# Fitting a minibinder to a polyketide cyclase family protein

The binder covers a surface where a largely hydrophobic helical stretch meets several strands, bordered by loops bearing proline and arginine. This surface belongs to a protein from Intrasporangiaceae, or possibly one domain of it, in the polyketide cyclase/dehydrase and lipid transport family. All structures and outcomes here are computed predictions, unverified by experiment.

Target sequence: MARISGEVVIRRTPKKVFECVADERNEPSWNPRMKRVELLTPGPVGVGTRWAATAGTPRGSTDMVIEVTGYEPARRLDSVTQLPGMDIVGSVLFQGAPEGTRLRWRWDVRPRGALRAVGPLLGLVGRRQERQAWEGLRRHLEREGVRR

Starting binder, with 76 residues and three helices at the interface: SEMVAIKIALMALQAAILLRNGATPEEAEIGLDNLLLFYDPERDGASPEIIAEINRAKDRIMREFRRLYRRRRRRR

Predicted structure:
């Protein structure tokens, strides 16, 4: 098991940041690696919502299922992501700050079977990449066209 | 570039660790794909040439993994 955490400050309100992040269908707009997201469950987004997501890789793509397990508007999102060989469990926290929103992520990477032997390596690589993805969110939201 | 070389080295290291821990070739391939999931094309280059380089490296690593995996099974 490996843990990935970090934070970024975004010059937008927690409500605006949360609304962007909580609808996984927005992620392709700010994360170039996320190619497609499809809502699998009916109703409004909340606990029990499941997304089918496809991320691009140099080889092609990887499919995953993201389930929302906690939903506190403008404050917190919890999720479990299932993908080949591992589960990723954790949270995104949204805190008001003088400069906007302090967004914090906390993920536990849980490899299965023999892949457990490389959990620390996945954590090391994932930490850098996760920060880069959330920096992409910051740039996306701070552009003039999405400022509001 | 240097970032691509680092990624290839991490792939080889992961494969070596997995071989030592008894991973099957199928598990090793999943592990390499998971490592590449964290690849950032904007920082690591998204050109077809870079993608091809990474894919050739993965293929080379998996060929060596399968060869060594079969050798270890024969020793048992």

Each trial is built on, and compared with, the best design so far, called the baseline.

## The edges of the interface

Trial 1 changes lysine 58 to tyrosine in the binder's helix 3. The lysine lies against the target's Arg59, placing like charges together. The new binder is predicted to bind more strongly and becomes the baseline. Tyr58 still touches Arg59, and removing the repulsion probably outweighs the packing lost by binder residues Phe38 and Asn55.

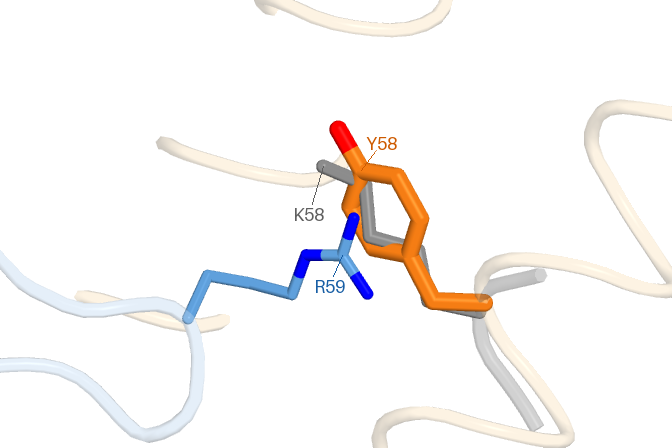
Lysine 58 to tyrosine beside the target's Arg59, with the old side chain gray, the new one orange and target residues blue. In every panel, a dashed line is a polar contact in that particular model; a bond that most other predictions lack is treated as absent in the text.

Trial 2 changes aspartate 40 to asparagine in the binder loop after helix 2, where the aspartate grazes the target's Gln129 and Gln132. The computed effect on complex formation is negligible, so the baseline stands. Asn40 only brushes Gln129, suggesting that the charge matters little at so loose a contact.

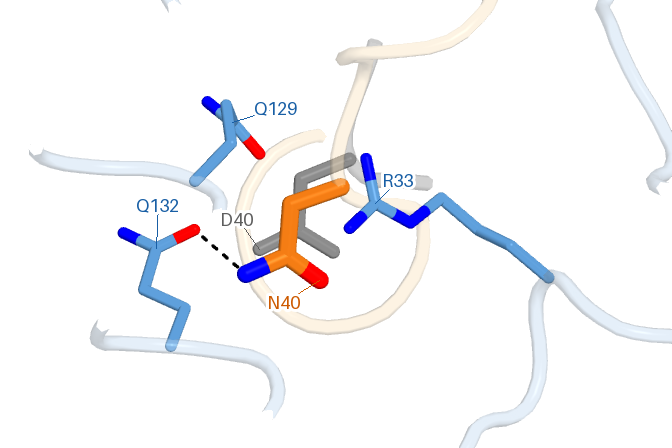
Aspartate 40 to asparagine, with the target's Arg33, Gln129 and Gln132.

Trial 3 changes leucine 10 to isoleucine in the binder's helix 1. The leucine only just reaches the target's Leu121 and Val125. This replacement leaves predicted affinity about the same and is not kept. Ile10 rests more fully on both, but exchanging similar hydrophobic groups here apparently adds little.

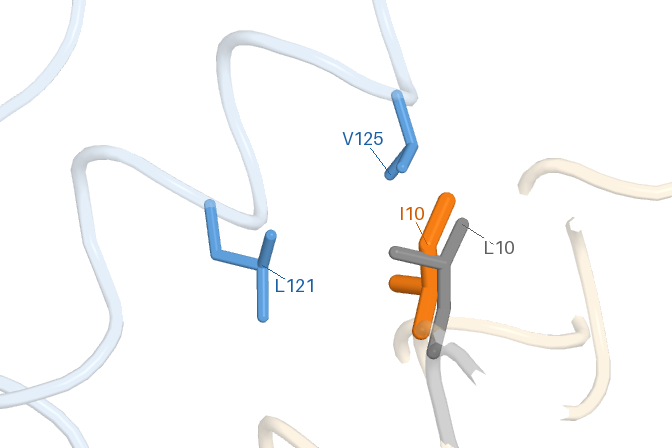
Leucine 10 to isoleucine, with the target's Leu121 and Val125.

## Helices 1 and 2 and the neighboring loop

Trial 4 changes leucine 37 to aspartate in the binder's helix 2, where the leucine makes a backbone hydrogen bond with the target's Arg33. This binder is predicted to bind far more weakly and is discarded. The hydrogen bond survives, so the contacts alone do not explain the loss. A plausible cause is the cost of taking a charged group out of water near the target's Leu83.

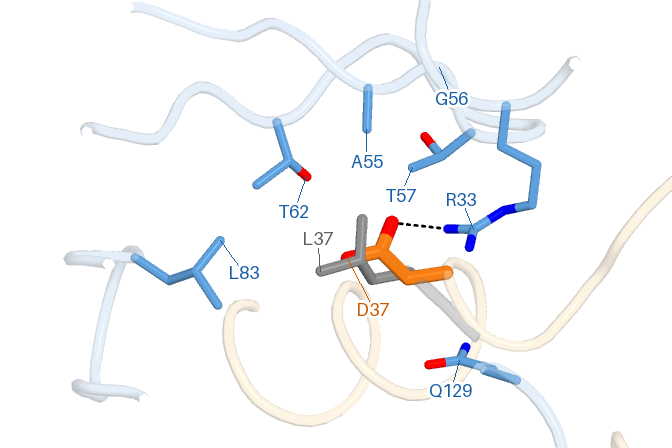
Leucine 37 to aspartate, with target residues including Arg33, Thr62 and Leu83.

Trial 5 changes glutamine 14 to leucine in the binder's helix 1. The glutamine lies on the target's Val118 and Leu121. The modelled result is a gain in binding, and Leu14 joins the baseline. It has the same partners, so the likely benefit is chemical: these hydrocarbon side chains offer no hydrogen bonds to an amide but suit a leucine.

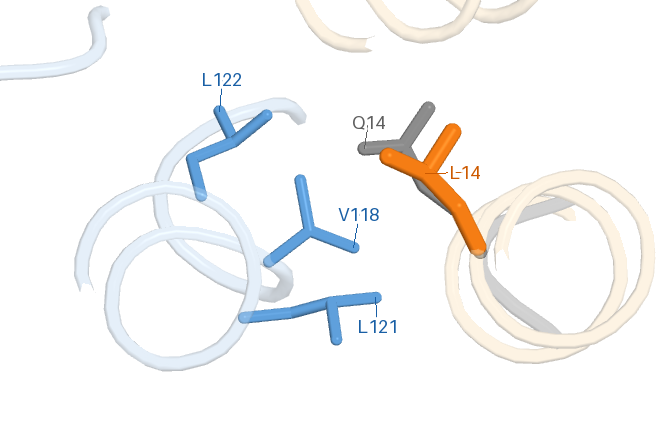
Glutamine 14 to leucine, with the target's Val118, Leu121 and Leu122.

Trial 6 repeats aspartate 40 to asparagine on the updated binder, whose aspartate skims the target's Arg33, Gln129 and Gln132. Expected affinity is essentially unchanged, and the aspartate stays. Asn40 hydrogen bonds to the backbone of target Gly56 and, through its own backbone, to Gln129. Binder Leu37 and Phe38 gain contacts, but Phe38 gives up others and Leu36 leaves target Pro58, so the changes may cancel.

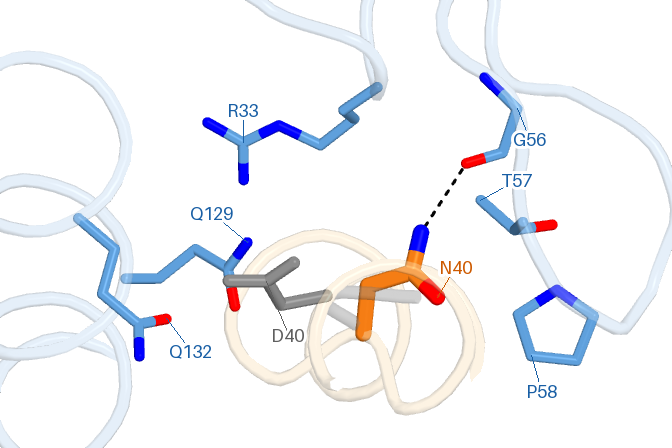
Aspartate 40 to asparagine, with target residues including Arg33, Gly56 and Gln129.

Trial 7 changes the binder's leucine 37 to tyrosine. In this baseline, the leucine touches the target's Thr62 and Leu83 alongside its backbone bond with Arg33. The variant is predicted to bind more weakly and is set aside. Tyr37 reaches further, adding target Ala55 and Met64, while binder Phe38 shifts from target Val125 and Gln129 toward Met86 and Ile88. The larger ring may cost more in rearrangement than it returns in packing.

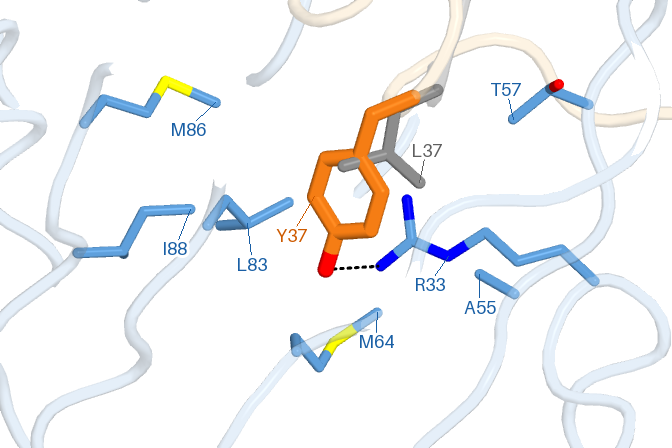
Leucine 37 to tyrosine, with target residues including Ala55, Met64 and Leu83.

Trial 8 changes arginine 43 to threonine in the binder's loop, where the arginine rests against the target's Gln132. Complex formation is predicted to improve, and the replacement is carried forward. Thr43 sits against target Gln129 and hydrogen bonds to it, as does the backbone of binder Leu37. A short polar side chain may seat the loop better, even though binder Leu35 and Phe38 lose contact with target Val125.

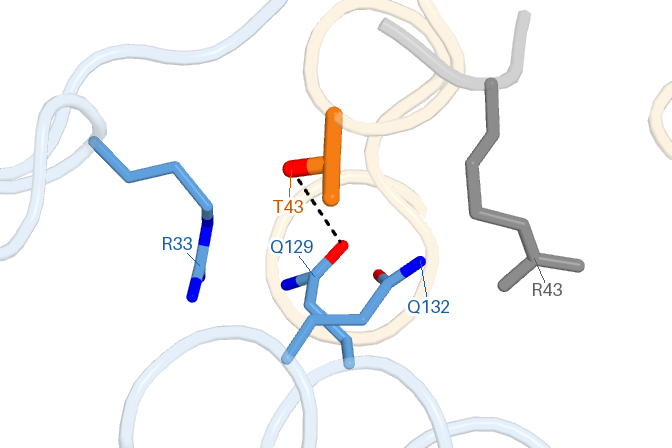
Arginine 43 to threonine near the target's Arg33, Gln129 and Gln132, with the old binder overlaid on the new pose.

Trial 9 changes the binder's leucine 37 to phenylalanine. The leucine now contacts the target's Thr57 and Thr62, with backbone bonds to Arg33 and Gln129. The replacement lowers computed affinity and is dropped. Phe37 touches target Ala55, Thr62, Met64 and Leu83, but the hydrogen bonds from binder positions 37 and 43 to Gln129 disappear, which may explain the loss.

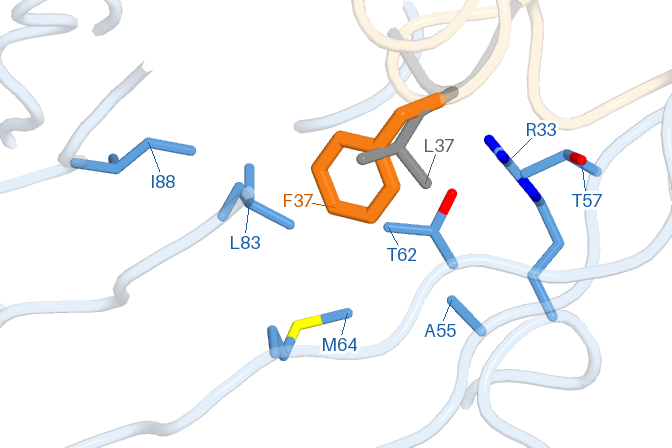
Leucine 37 to phenylalanine, with target residues including Ala55, Thr62, Met64 and Leu83.

## From helix 2 into the loop

Trial 10 changes asparagine 34 to leucine in the binder's helix 2. The asparagine hydrogen bonds to the backbone of target Pro84 and touches Met86. This binder is expected to bind about as strongly as the baseline, which is retained. Leu34 nestles among target Leu83, Met86 and Leu122, apparently trading the hydrogen bond for packing of similar worth.

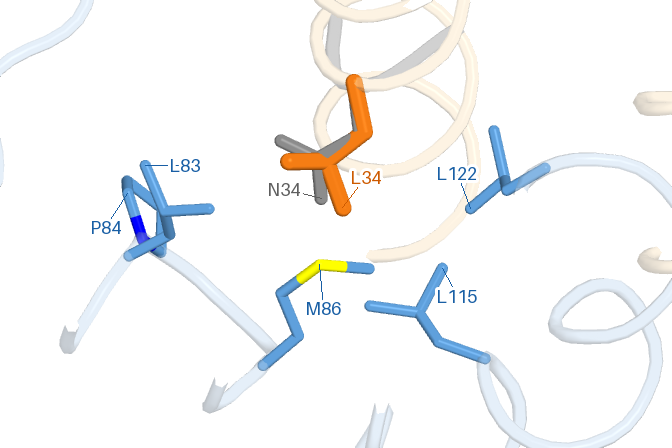
Asparagine 34 to leucine, with target residues including Pro84, Met86 and Leu122.

Trial 11 combines three binder replacements: asparagine 34 to leucine, tyrosine 39 to glycine and aspartate 40 to asparagine. Beforehand, Asn34 contacts the target's Pro84 and Met86, Tyr39 lies on Val125, and Asp40 has a salt bridge with Arg33 and a backbone bond with Gln129. The predicted consequence is a gain in binding, and all three enter the baseline.

Leu34 meets target Met86 and Leu122, while Gly39 hardly reaches Val125 and Gln129. Asn40 gives up the salt bridge, keeps the Gln129 bond, touches Arg33 and Pro58, and bonds to the Gly56 backbone. Binder Leu35 regains target Val125, and binder Asp44 bonds to Gln132. Glycine may let the loop settle, but it is never tested alone, and the other replacements were neutral singly, so none can be given the credit.

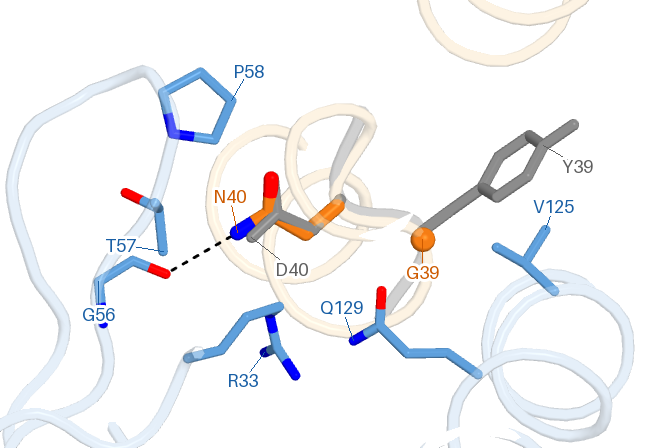
Tyrosine 39 to glycine and aspartate 40 to asparagine, with target residues including Arg33, Gly56, Val125 and Gln129.

Trial 12 revisits leucine 37 to phenylalanine. The binder's leucine touches target Thr57, Thr62 and Leu83, with backbone bonds to Arg33 and Gln129. This time modelled affinity holds about level, and the leucine remains. Phe37 again reaches Ala55 and Met64, but now keeps the Gln129 bond and loses the one to Arg33. Tolerance for the ring seems to depend on the neighboring binder residues.

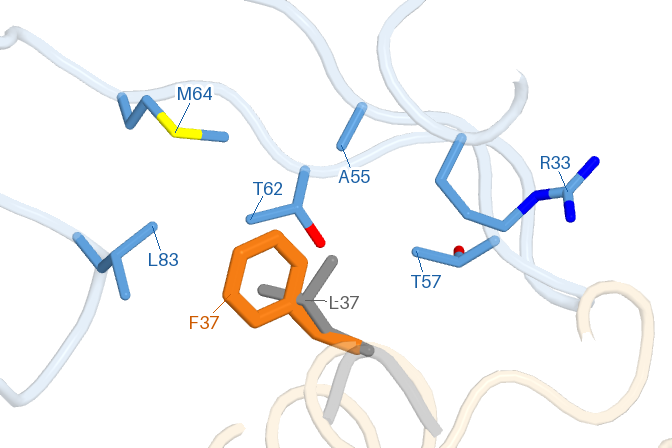
Leucine 37 to phenylalanine, with target residues including Arg33, Ala55, Met64 and Leu83.

## Along the target's hydrophobic helix

Trial 13 changes the binder's leucine 14 to methionine, where the leucine covers the target's Val118 and Leu121. The variant is predicted to bind about as well as the baseline and is not adopted. Met14 keeps both partners and adds Leu122, suggesting that a flexible hydrophobic chain of similar size serves equally well.

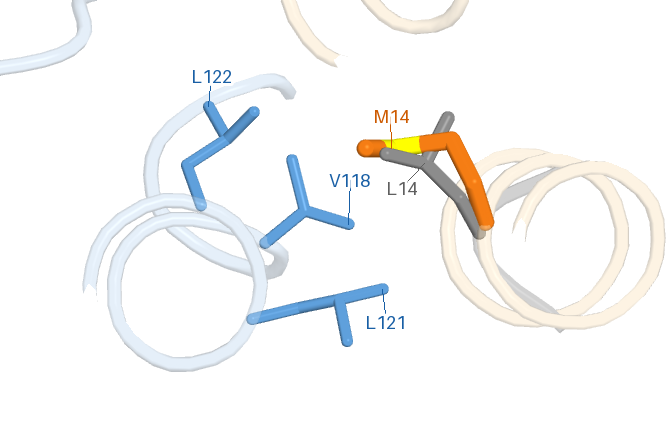
Leucine 14 to methionine, with the target's Val118, Leu121 and Leu122.

Trial 14 changes the binder's leucine 14 to tryptophan, at the same contact with target Val118 and Leu121. The computed result is a loss in binding, so leucine stays. Trp14 spreads onto target Leu122 and Val125 as well, but binder Leu35 loses its contact with Leu122. The bulky ring probably crowds a patch that its neighbor already covers.

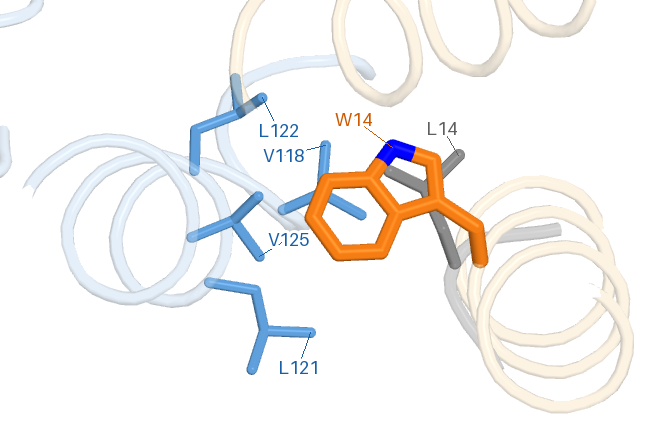
Leucine 14 to tryptophan, with the target's Val118, Leu121, Leu122 and Val125.

Trial 15 changes leucine 35 to lysine in the binder's helix 2. The leucine sits on the target's Leu122 and Val125. Predicted affinity falls sharply, and the replacement is discarded. The complex cannot be modelled with confidence, so the new contacts are unknown, though a charge against these hydrophobic residues is a likely cause.

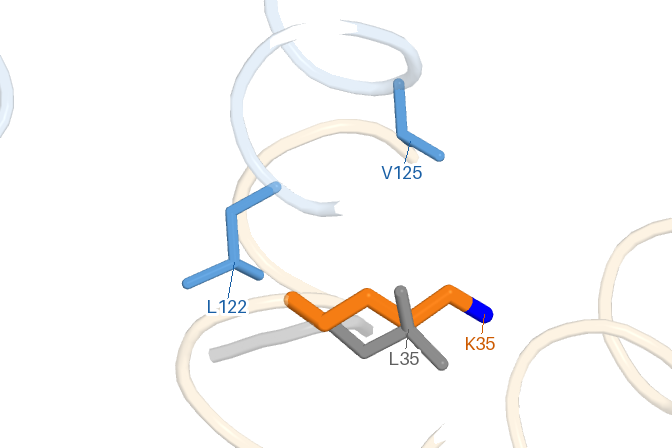
Leucine 35 to lysine, with the target's Leu122 and Val125.

Trial 16 changes glutamate 27 to leucine in the binder's helix 2, where the glutamate lightly brushes the target's Gly113, Ala114 and Leu115. This binder is expected to bind much like the baseline and is not kept. Leu27 settles on Ala114 and Leu115, but binder Ile30 loses target Leu115 and binder Phe38 loses target Ile4, perhaps offsetting the new packing.

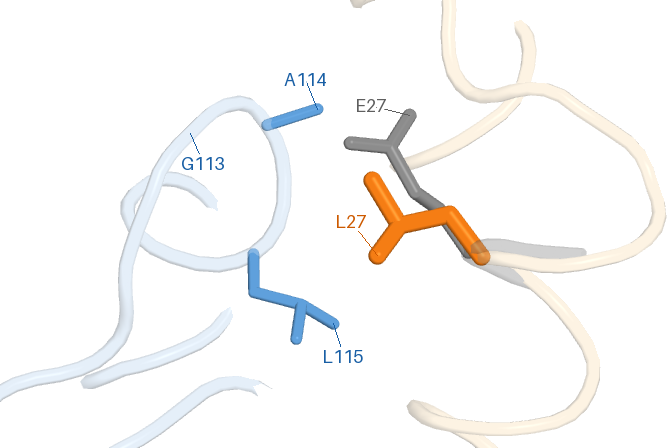
Glutamate 27 to leucine, with the target's Gly113, Ala114 and Leu115.

## Against the target's strands

Trial 17 combines leucine 37 to valine, phenylalanine 38 to isoleucine and glutamate 42 to leucine in the binder. Leu37 contacts the target's Thr57, Thr62 and Leu83 and bonds to Arg33 and Gln129. Phe38 sits among target Ile4, Met86, Ile88, Val109, Leu122 and Gly126, while Glu42 touches Pro58. The predicted effect is a loss in binding, and the baseline stands.

Val37 retains only Thr62. Ile38 touches Met86, Leu122 and Val125 but no longer reaches Ile4, Ile88 or Val109, and Leu42 moves to Gly56 and Thr57. The smaller side chains at 37 and 38 may underfill the site, although this trial cannot separate the three effects.

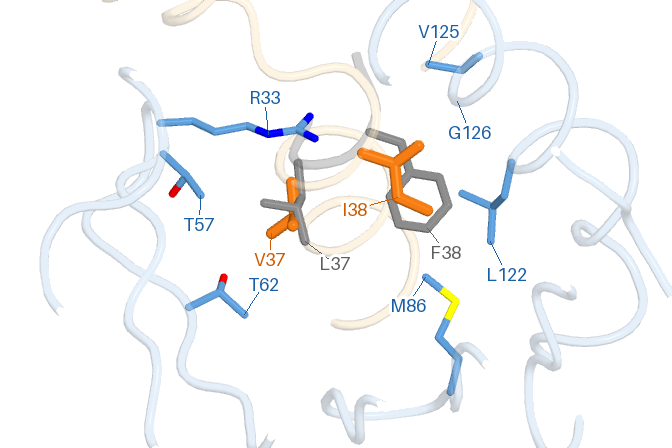
Leucine 37 to valine and phenylalanine 38 to isoleucine, with target residues including Thr62, Met86 and Leu122.

## What the target asks of a binder

The best design is the baseline from trial 11, carrying Leu14, Leu34, Gly39, Asn40, Thr43 and Tyr58. It is predicted to bind far more strongly than the starting binder, with a confidently modelled interface.

Final sequence: SEMVAIKIALMALLAAILLRNGATPEEAEIGLDLLLLFGNPETDGASPEIIAEINRAYDRIMREFRRLYRRRRRRR

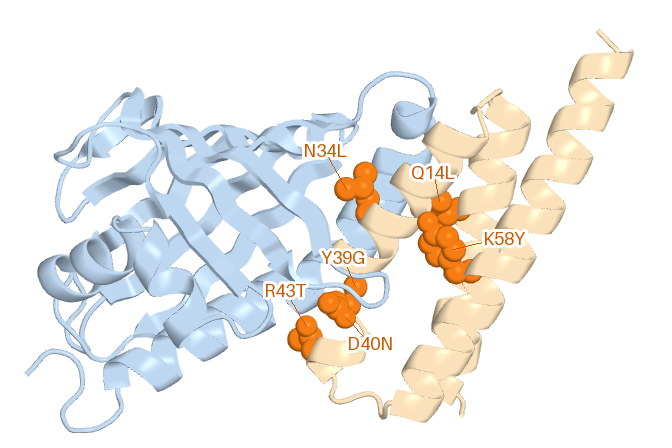
The whole final complex, with the target pale blue, the binder pale orange and side chains that differ from the start as orange spheres.

The predictions favor a hydrophobic core in which binder Leu14, Ile17, Leu18, Ile30, Leu34 and Leu35 cover the target's helical surface from Leu115 to Val125. Position 14 suits a medium-sized hydrophobic residue, leucine or methionine, over glutamine or tryptophan. Nothing tested at 37 surpasses leucine. Phe38 reaches into the hydrophobic strand residues and appears worth preserving, though it is never replaced alone.

Around this core, the predictions favor short polar side chains in the binder loop: Thr43 at the target's Gln129, and Asn40 at Gly56 when accompanied by Gly39 and Leu34. Binder Asp44 and Asp59 form salt bridges with target Arg128 and Arg59, respectively, and uncharged tyrosine suits position 58.

The predictions disfavor lysine at 35, aspartate or tyrosine at 37, and a positive charge at 58 beside the target's Arg59. Extra packing from positions 10 and 27 brings no computed benefit, and a larger side chain that touches more of the target can weaken predicted binding when it displaces its neighbors.